Substitutions in a minibinder against a bacterial four helix bundle protein

The target was a four helix bundle protein from bacteria.

Target sequence: MMQAKFEDLEIYQLAERLSDLVWDIVIKWDSFSRNTVGKQYVEAVDSVGSNISEGYGRGSFPDRSRFAKISRGSLFETVHWTKKSQRRNLLTDKEFNDIFEIIDILLPKLSSYINYLDENSKKKKSK

Starting minibinder: DDDEELISDLIDLMIELGGMSDTEDTKKVIYKALEEEGMEEVIEKIKDIKNDEDLSEEEIAEDLKDLAYDVIAYLYANNSEFKELMRSQ

Here is the predicted structure of the unmutated complex.
């Protein structure tokens, strides 16, 4: 009923789906690609979910917002590596589109979550 | 004039944060998307941040970065030409 765990957050579930998709793609790359682009790509996408979960464990809205903003930065870095991977012929068109299907939903929802947290932070500061 | 400079500065920040090509064509696409989706509201938000007497220059810069990310996310969801720009850059 209530969101008692970060695993119940839709943004976390989307972030974890994105991480799993990128992992399943990258693990199939040749060794050079995995150890260069692949390493950065997986680290960036895994940071999206990890920062959501870390923020959720914090008690205050400002702390939650700070980690959600770090997560959004990691999502933009994931976009960067997705585009670079396509330019380097490491992604098929289907893989590229599948990745962006998730990003298309996640990015706006993560920004809405940040705005919610920031609104609640300001309520505690305003008289 | 002043509003044009505020929007121009935000567009430059969006290009940087969104990893877009710094070209006149990119700037035109972003400007058009802002016009279509609510440029006046964005200008008002920029002014609210810049005119907040409780914020330091560093806090203003951070809030403007947060606004730029928020505008990118909004346009990405609501403007197909902007979405294509982000994906193709």
């Amino acid at each position: 009923m209530m969101q008692a765990k970060f695993e119940d957050l839709e943004i976390y579930q989307l972030a974890e789906r994105l991480s799993d998709l990128v992992w399943d793609i990258v693990i199939k790359w040749d060794s050079f690609s995995r150890n260069t682009v692949g390493k950065q790509y997986v680290e960036a996408v895994d940071s999206v979910g990890s920062n959501i979960s870390e923020g959720y464990g914090r008690g205050s809205f400002p702390d939650r917002s700070r980690f959600a903003k770090i997560s959004r930065g990691s999502l933009f870095e994931t976009v960067h590596w997705t585009k670079k991977s396509q330019r380097r012929n490491l992604l098929t068109d289907k893989e590229f589109n599948d990745i962006f299907e998730i990003i298309d939903i996640l990015l706006p929802k993560l920004s809405s979550y940040i705005n919610y947290l920031d609104e609640n932070s300001k309520k505690k500061k305003s008289k | 004039d002043d509003d044009e400079e505020l929007i121009s500065d935000l567009i430059d920040l969006m290009i940087e944060l969104g990893g877009m090509s710094d070209t006149e064509d990119t700037k035109k696409v972003i400007y058009k998307a802002l016009e279509e989706e609510g440029m006046e509201e964005v200008i008002e938000k920029i002014k609210d941040i810049k005119n907040d007497e409780d914020l330091s220059e560093e806090e203003i810069a951070e809030d403007l970065k947060d606004l730029a990310y928020d505008v990118i996310a909004y346009l990405y969801a609501n403007n197909s030409e902007f979405k294509e720009l982000m994906r193709s850059q």

Every structure and outcome here is a computed prediction, and none was tested experimentally.

The first trial put glutamate in place of the binder's Arg87, and predicted binding was far weaker than for the starting design, which remained the incumbent. The arginine had hydrogen bonded to target Asn97 and rested against target Phe100. The variant could not be placed reliably, but repulsion from the nearby target Asp104 was a plausible cause.

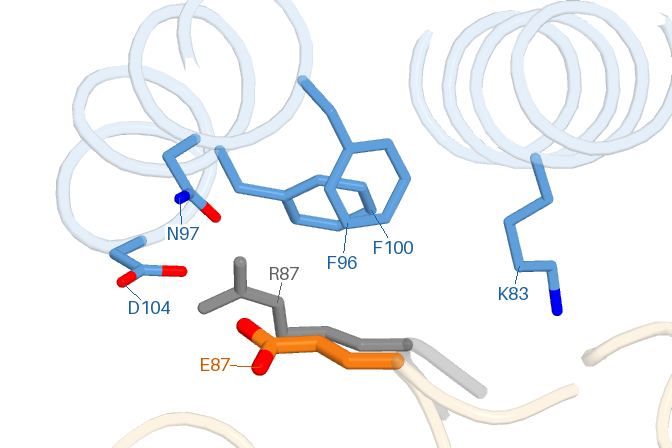
Glutamate (orange) in place of Arg87 (gray), overlaid on the earlier pose, with target Asn97, Phe100 and Asp104 in blue. Throughout, dashed lines are the polar contacts of just the one model drawn; the text goes by what most predictions agree on, which may be fewer bonds.

Trial 2 combined methionine in place of Leu17, tyrosine in place of Asp66 and phenylalanine in place of Tyr69. It scored far below the incumbent. Binder Asp66 had formed salt bridges with target Lys69 and Arg72, binder Tyr69 had lain against target Arg72 and Phe76, and binder Leu17 had only grazed that phenylalanine. Losing the acid was a likely cost, though no dependable complex emerged and the substitutions could not be separated.

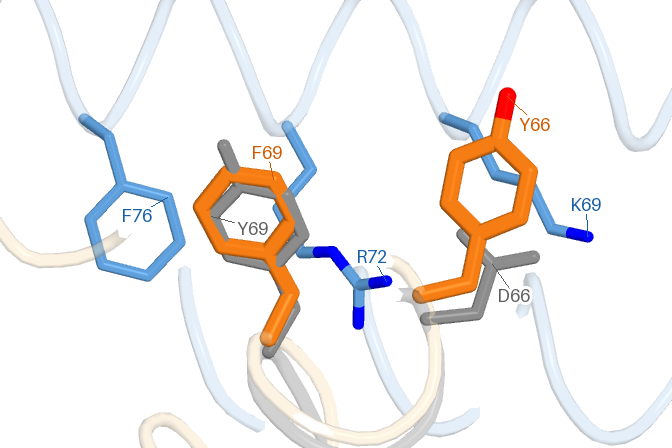
Phenylalanine in place of Tyr69 and tyrosine in place of Asp66, with target Lys69, Arg72 and Phe76.

With methionine in place of Arg87, predicted binding was reduced in trial 3. Methionine kept the contact with target Phe100 but lost the hydrogen bond to target Asn97, suggesting that arginine's charged tip contributed something beyond its greasy stem.

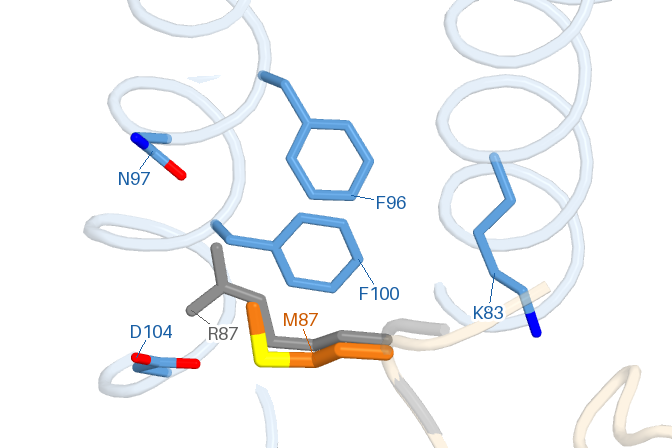
Methionine in place of Arg87, with target Asn97, Phe100 and Asp104.

Trial 4 tested tyrosine in place of Asp66 alone, and predicted binding was weaker. The ring still touched target Lys69, but the salt bridges to that lysine and target Arg72 were gone. This basic patch appeared to prefer a negative charge to extra bulk.

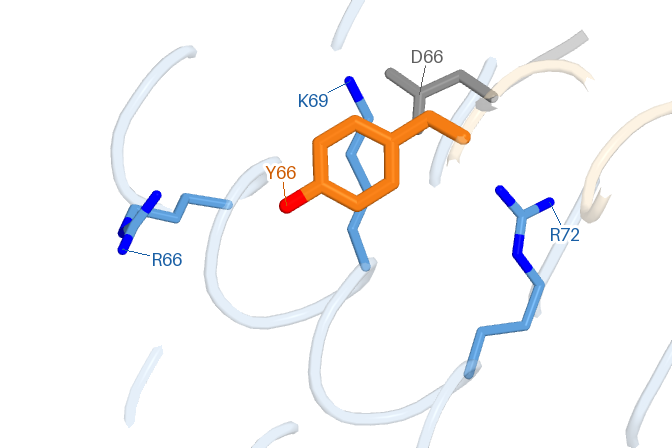
Tyrosine in place of Asp66, with target Arg66, Lys69 and Arg72.

Tyrosine in place of Arg87, in trial 5, scored below the incumbent. It stayed against target Phe100 and traded the hydrogen bond with target Asn97 for one with target Asp104. A neutral hydroxyl was apparently a poor replacement for a positive group near that acid.

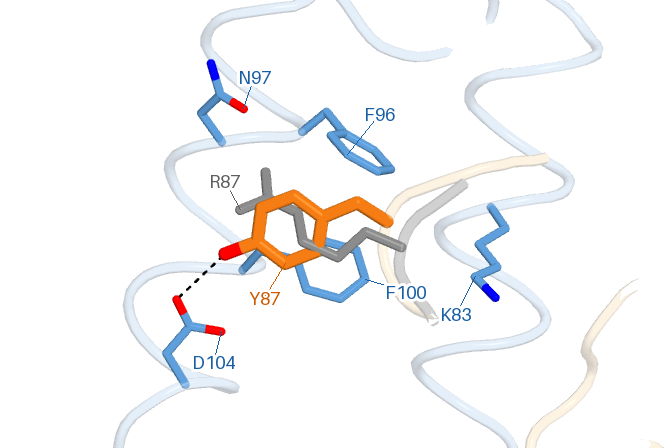
Tyrosine in place of Arg87, with target Asn97, Phe100 and Asp104.

Trial 6 brought methionine in place of Tyr69, phenylalanine in place of Arg87 and asparagine in place of Gln89. Together they were expected to reduce affinity. The methionine added target Gly73 to the old contacts, the asparagine hydrogen bonded to target Gln86 and the backbone of target Lys83, and binder Gly18 gained a backbone hydrogen bond to that lysine. However, the phenylalanine met target Phe100 without bonding to Asn97, and binder Met86 came away from target Phe76. Those losses may have outweighed the gains.

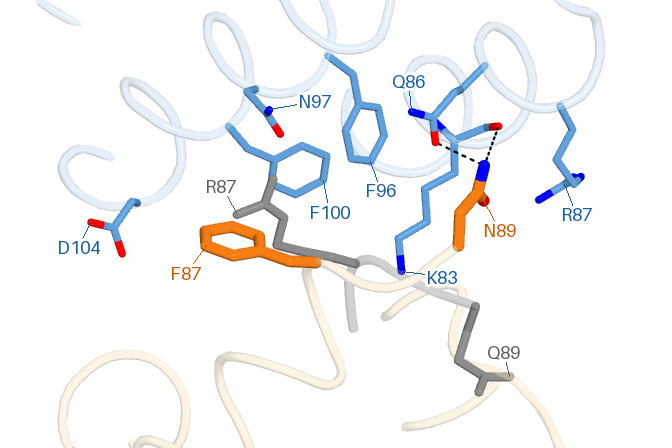
Phenylalanine in place of binder Arg87 and asparagine in place of Gln89, with target Lys83, Gln86, Asn97 and Phe100.

In trial 7, threonine in place of Asp70, leucine in place of Ala73 and phenylalanine in place of Ala77 made predicted binding much weaker. Threonine lost the hydrogen bond to target Asn115. Leucine still met target Leu107, and phenylalanine reached target Asp104 as well as Pro108. Elsewhere, binder Asp66 and Tyr76 lost their packing against target Lys69 and Leu107 respectively, as though the larger side chains had propped the binder's fourth helix away.

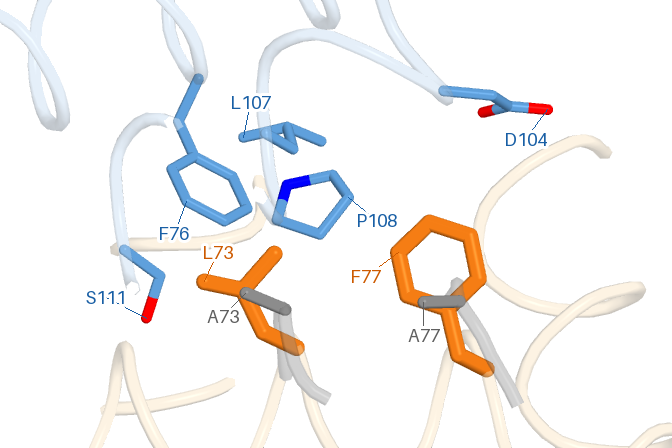
Leucine in place of Ala73 and phenylalanine in place of Ala77, with target Asp104, Leu107 and Pro108.

Trial 8 put glutamine in place of the binder's Lys83, in its fifth helix, and predicted binding was reduced. The salt bridge with target Asp104 dwindled to a faint contact, and binder Arg87 lost its hydrogen bond to target Asn97. A neutral amide probably offered that acid less attraction than lysine had.

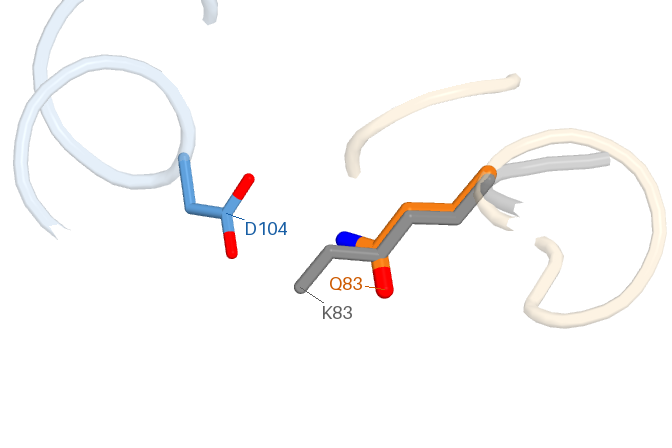
Glutamine in place of binder Lys83, with target Asp104.

Alanine in place of Asp66, threonine in place of Asp70 and valine in place of Ala73 made up trial 9, which scored far below the incumbent. The original acids had engaged target Lys69, Arg72 and Asn115, and binder Ala73 had sat against target Leu107. The variant's position on the target was too uncertain to show which change mattered most.

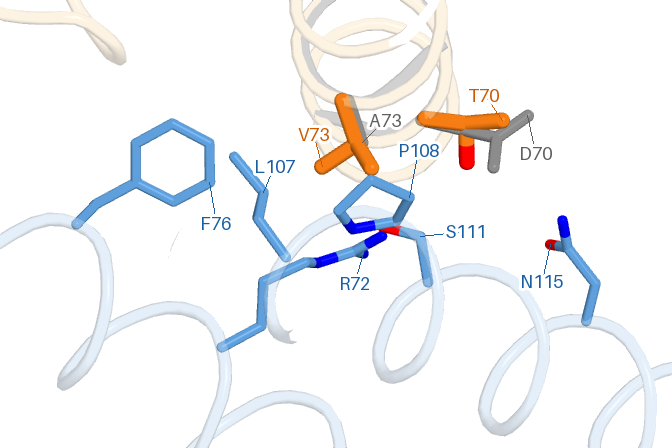
Valine in place of Ala73 and threonine in place of Asp70, overlaid on the earlier pose, with target Arg72, Leu107 and Asn115.

Trial 10 put valine in place of Tyr76. Predicted binding was stronger, and this variant became the incumbent. The tyrosine had touched target Phe100, Asp104 and Leu107 and hydrogen bonded to the aspartate, whereas valine sat against target Asp104 and Pro108. Binder Asp70 gained a hydrogen bond to target Ser111, but the binder lost its Lys83 salt bridge, its Met86 contact with target Phe76 and its Arg87 bond to target Asn97. The contacts alone did not explain the gain, although a compact side chain may have let the helices settle together better.

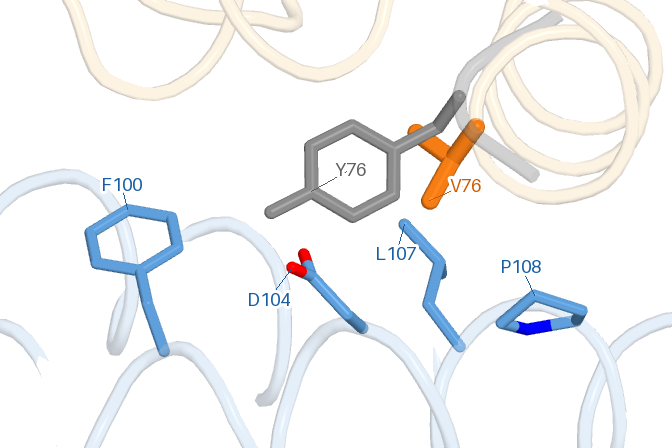
Valine in place of Tyr76, with target Phe100, Asp104, Leu107 and Pro108.

Trial 11 repeated glutamate in place of Arg87, now alongside Val76, and predicted binding was greatly reduced. In the incumbent, the arginine lay against target Phe96 and Phe100 and formed a salt bridge with target Asp104. The variant adopted a different pose, with the glutamate against target Ile70, consistent with an acid being unwelcome at the original site.

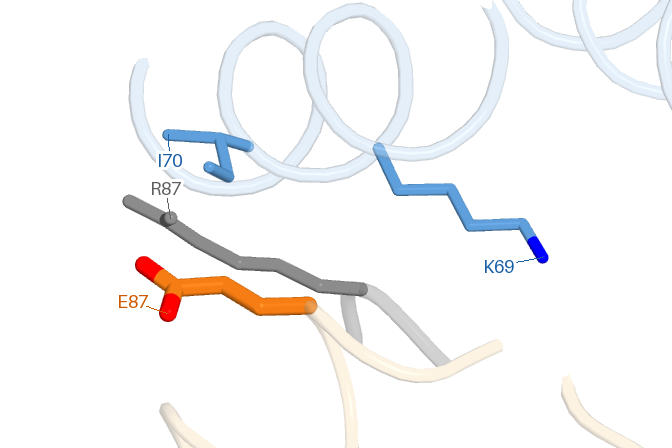
Glutamate in place of Arg87, with the earlier binder overlaid on the new pose beside target Lys69 and Ile70.

Trial 12 combined serine in place of Asp70, glutamate in place of binder Lys83 and methionine in place of Gln89, a set expected to reduce affinity sharply. Serine lost the hydrogen bond to target Ser111, glutamate brought a negative charge close to target Asp104, and binder Asp66 lost its salt bridge to target Arg72. The methionine did gain contact with the target's Lys83 and Arg87. Charge repulsion was a reasonable suspect, though it was not isolated.

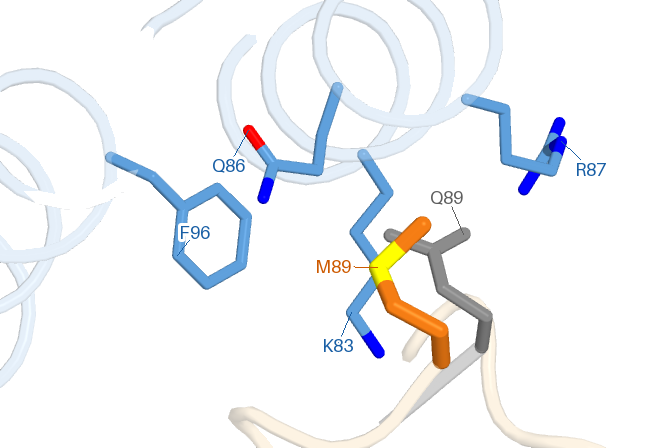
Methionine in place of Gln89, with target Lys83, Gln86, Arg87 and Phe96.

With glutamate in place of Tyr69, trial 13 improved predicted binding and supplied the next incumbent. The glutamate kept the contacts with target Arg72 and Phe76 and added a salt bridge to the arginine. Binder Gln89 gained a hydrogen bond to target Gln86, while binder Asp70 lost its bond to target Ser111. Either the charge or the slimmer, more flexible side chain could have been responsible.

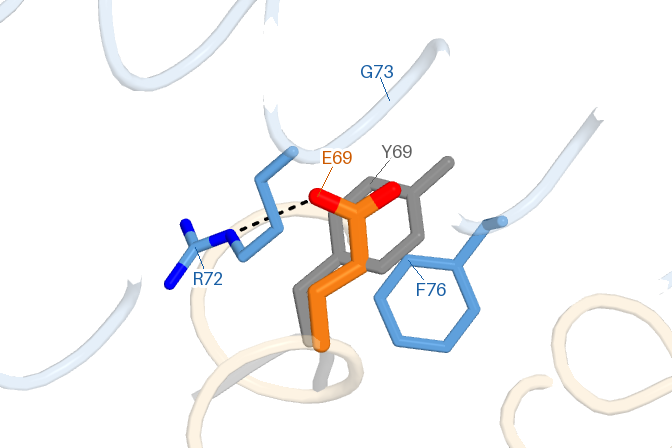
Glutamate in place of Tyr69, with target Arg72, Gly73 and Phe76.

Methionine in place of Glu69 left predicted binding essentially unchanged in trial 14, so glutamate stayed. Methionine lay against the same target Arg72 and Phe76 without a salt bridge. This suggested that the charge was dispensable, and that exchanging the ring for a flexible chain had mattered more.

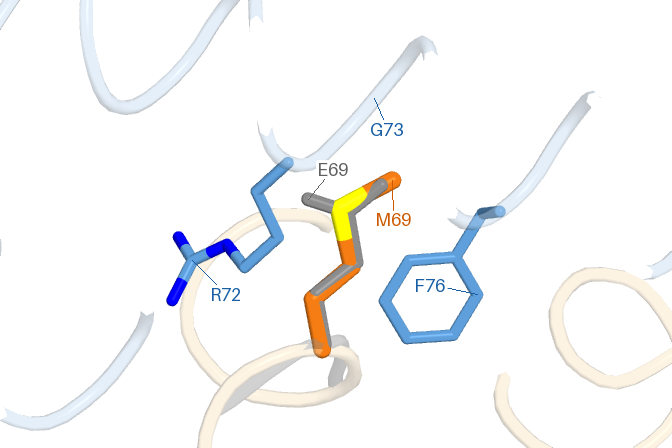
Methionine in place of Glu69, with target Arg72, Gly73 and Phe76.

Trial 15 introduced serine in place of Gly19, phenylalanine in place of Met86 and serine in place of Gln89. It scored above the incumbent, and all three were carried forward. Binder positions 19 and 86 kept their backbone hydrogen bonds to target Lys83, and the new ring nestled among target Phe76, Val79, Phe100 and Leu107. Ser89, at the binder's tail, gave up glutamine's hydrogen bonds, while binder Arg87 regained its bond to target Asn97. Covering that hydrophobic patch was the likeliest benefit, although the phenylalanine was never tested alone.

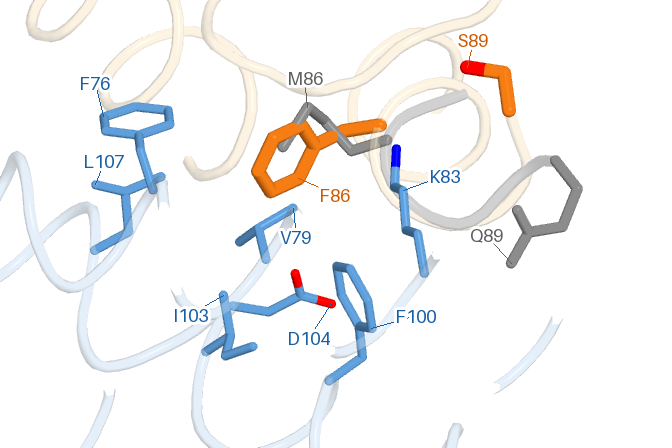
Phenylalanine in place of Met86 and serine in place of Gln89, with target Phe76, Val79, Lys83, Phe100 and Leu107.

In trial 16, phenylalanine in place of Ala73 made predicted binding far weaker. The ring reached target Ser111 as well as Leu107, and binder Asp70 gained a salt bridge to target Arg72. Yet Asp70 lost its bond to target Asn115, binder Asp66 its backbone bond to target Arg72, and binder Val76 its contact with target Asp104. As the earlier leucine and valine combinations had hinted, there seemed to be little room here beyond a methyl group.

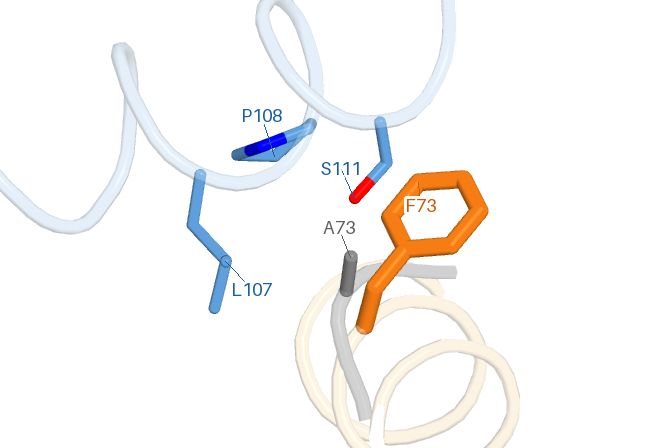
Phenylalanine in place of Ala73, with target Leu107, Pro108 and Ser111.

Trial 17 used methionine in place of Glu69, phenylalanine in place of Arg87 and asparagine in place of Ser89. It scored about level with the incumbent, which was retained. The phenylalanine lay against target Phe100, Ile103 and Asp104 without arginine's polar bonds, and binder Val76 lost its packing. In possible compensation, the asparagine hydrogen bonded to target Gln86, Arg87 and the Lys83 backbone, and the binder's own Lys83 recovered its salt bridge with target Asp104. The same three residues had been unfavorable in trial 6, so their effect appeared to depend on context.

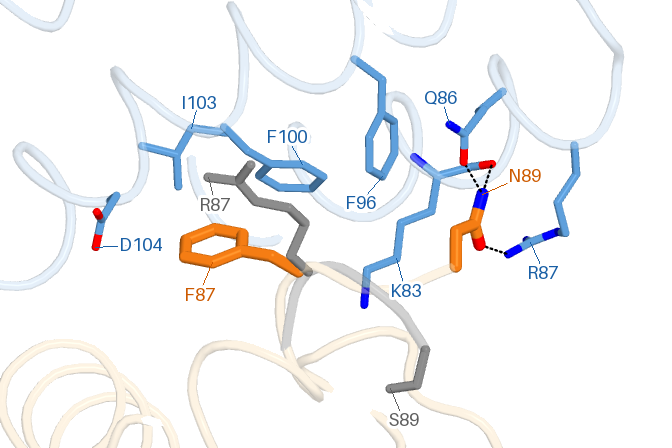
Phenylalanine in place of binder Arg87 and asparagine in place of Ser89, with target Lys83, Gln86, Phe100, Ile103 and Asp104.

Trial 18 put phenylalanine in place of Glu69, glutamine in place of Asp70 and tyrosine in place of Val76, and predicted binding was reduced. Binder position 69 lost its salt bridge to target Arg72, and position 70 its hydrogen bond to target Asn115. The tyrosine and binder Lys83 both bonded to target Asp104, but binder Ala73 left target Leu107, and binder Asp66 came near the like-charged target Asp118. Added bulk may again have unseated the fourth helix.

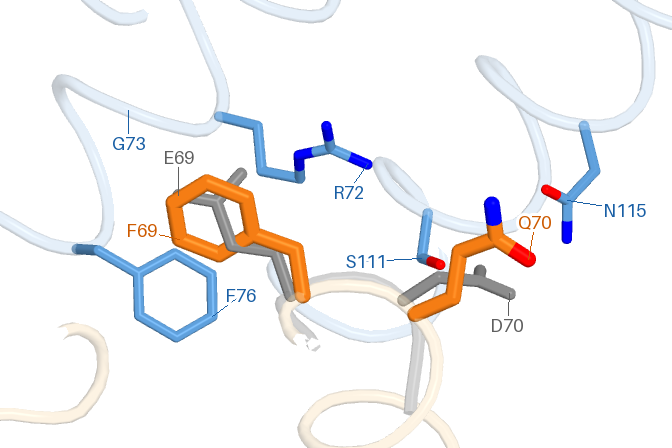
Phenylalanine in place of Glu69 and glutamine in place of Asp70, with target Arg72, Phe76, Ser111 and Asn115.

The best design overall came from trial 15. It differed from the start by Ser19, Glu69, Val76, Phe86 and Ser89, its predicted binding was far stronger, and its interface was modelled with confidence.

Final sequence: DDDEELISDLIDLMIELGSMSDTEDTKKVIYKALEEEGMEEVIEKIKDIKNDEDLSEEEIAEDLKDLAEDVIAYLVANNSEFKELFRSS

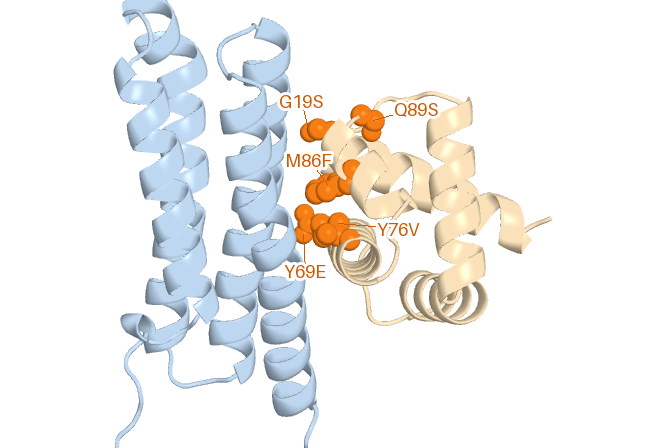
The whole final complex, with the target pale blue, the binder pale orange and side chains that differ from the start as orange spheres.

The predictions favored a binder whose fourth and fifth helices matched the target's charges on either side of a hydrophobic center. On one side, that meant an acid at binder position 66 for target Lys69 and Arg72, and flexible glutamate or methionine at 69. Aspartate at 70 suited target Asn115, though it was only ever replaced in combinations. On the other side, lysine at binder position 83 and arginine at 87 suited the surroundings of target Asp104. In the center, the favored binder set Ile72 against target Phe76, compact Ala73, Val76 and Ala77 along target Leu107 and Pro108, and Phe86, probably helpfully, among target Phe76, Val79, Phe100 and Leu107. The predictions argued against removing the acid at binder position 66, adding bulk at 73 or 76, and placing a negative charge at 87 or, less certainly, at 83.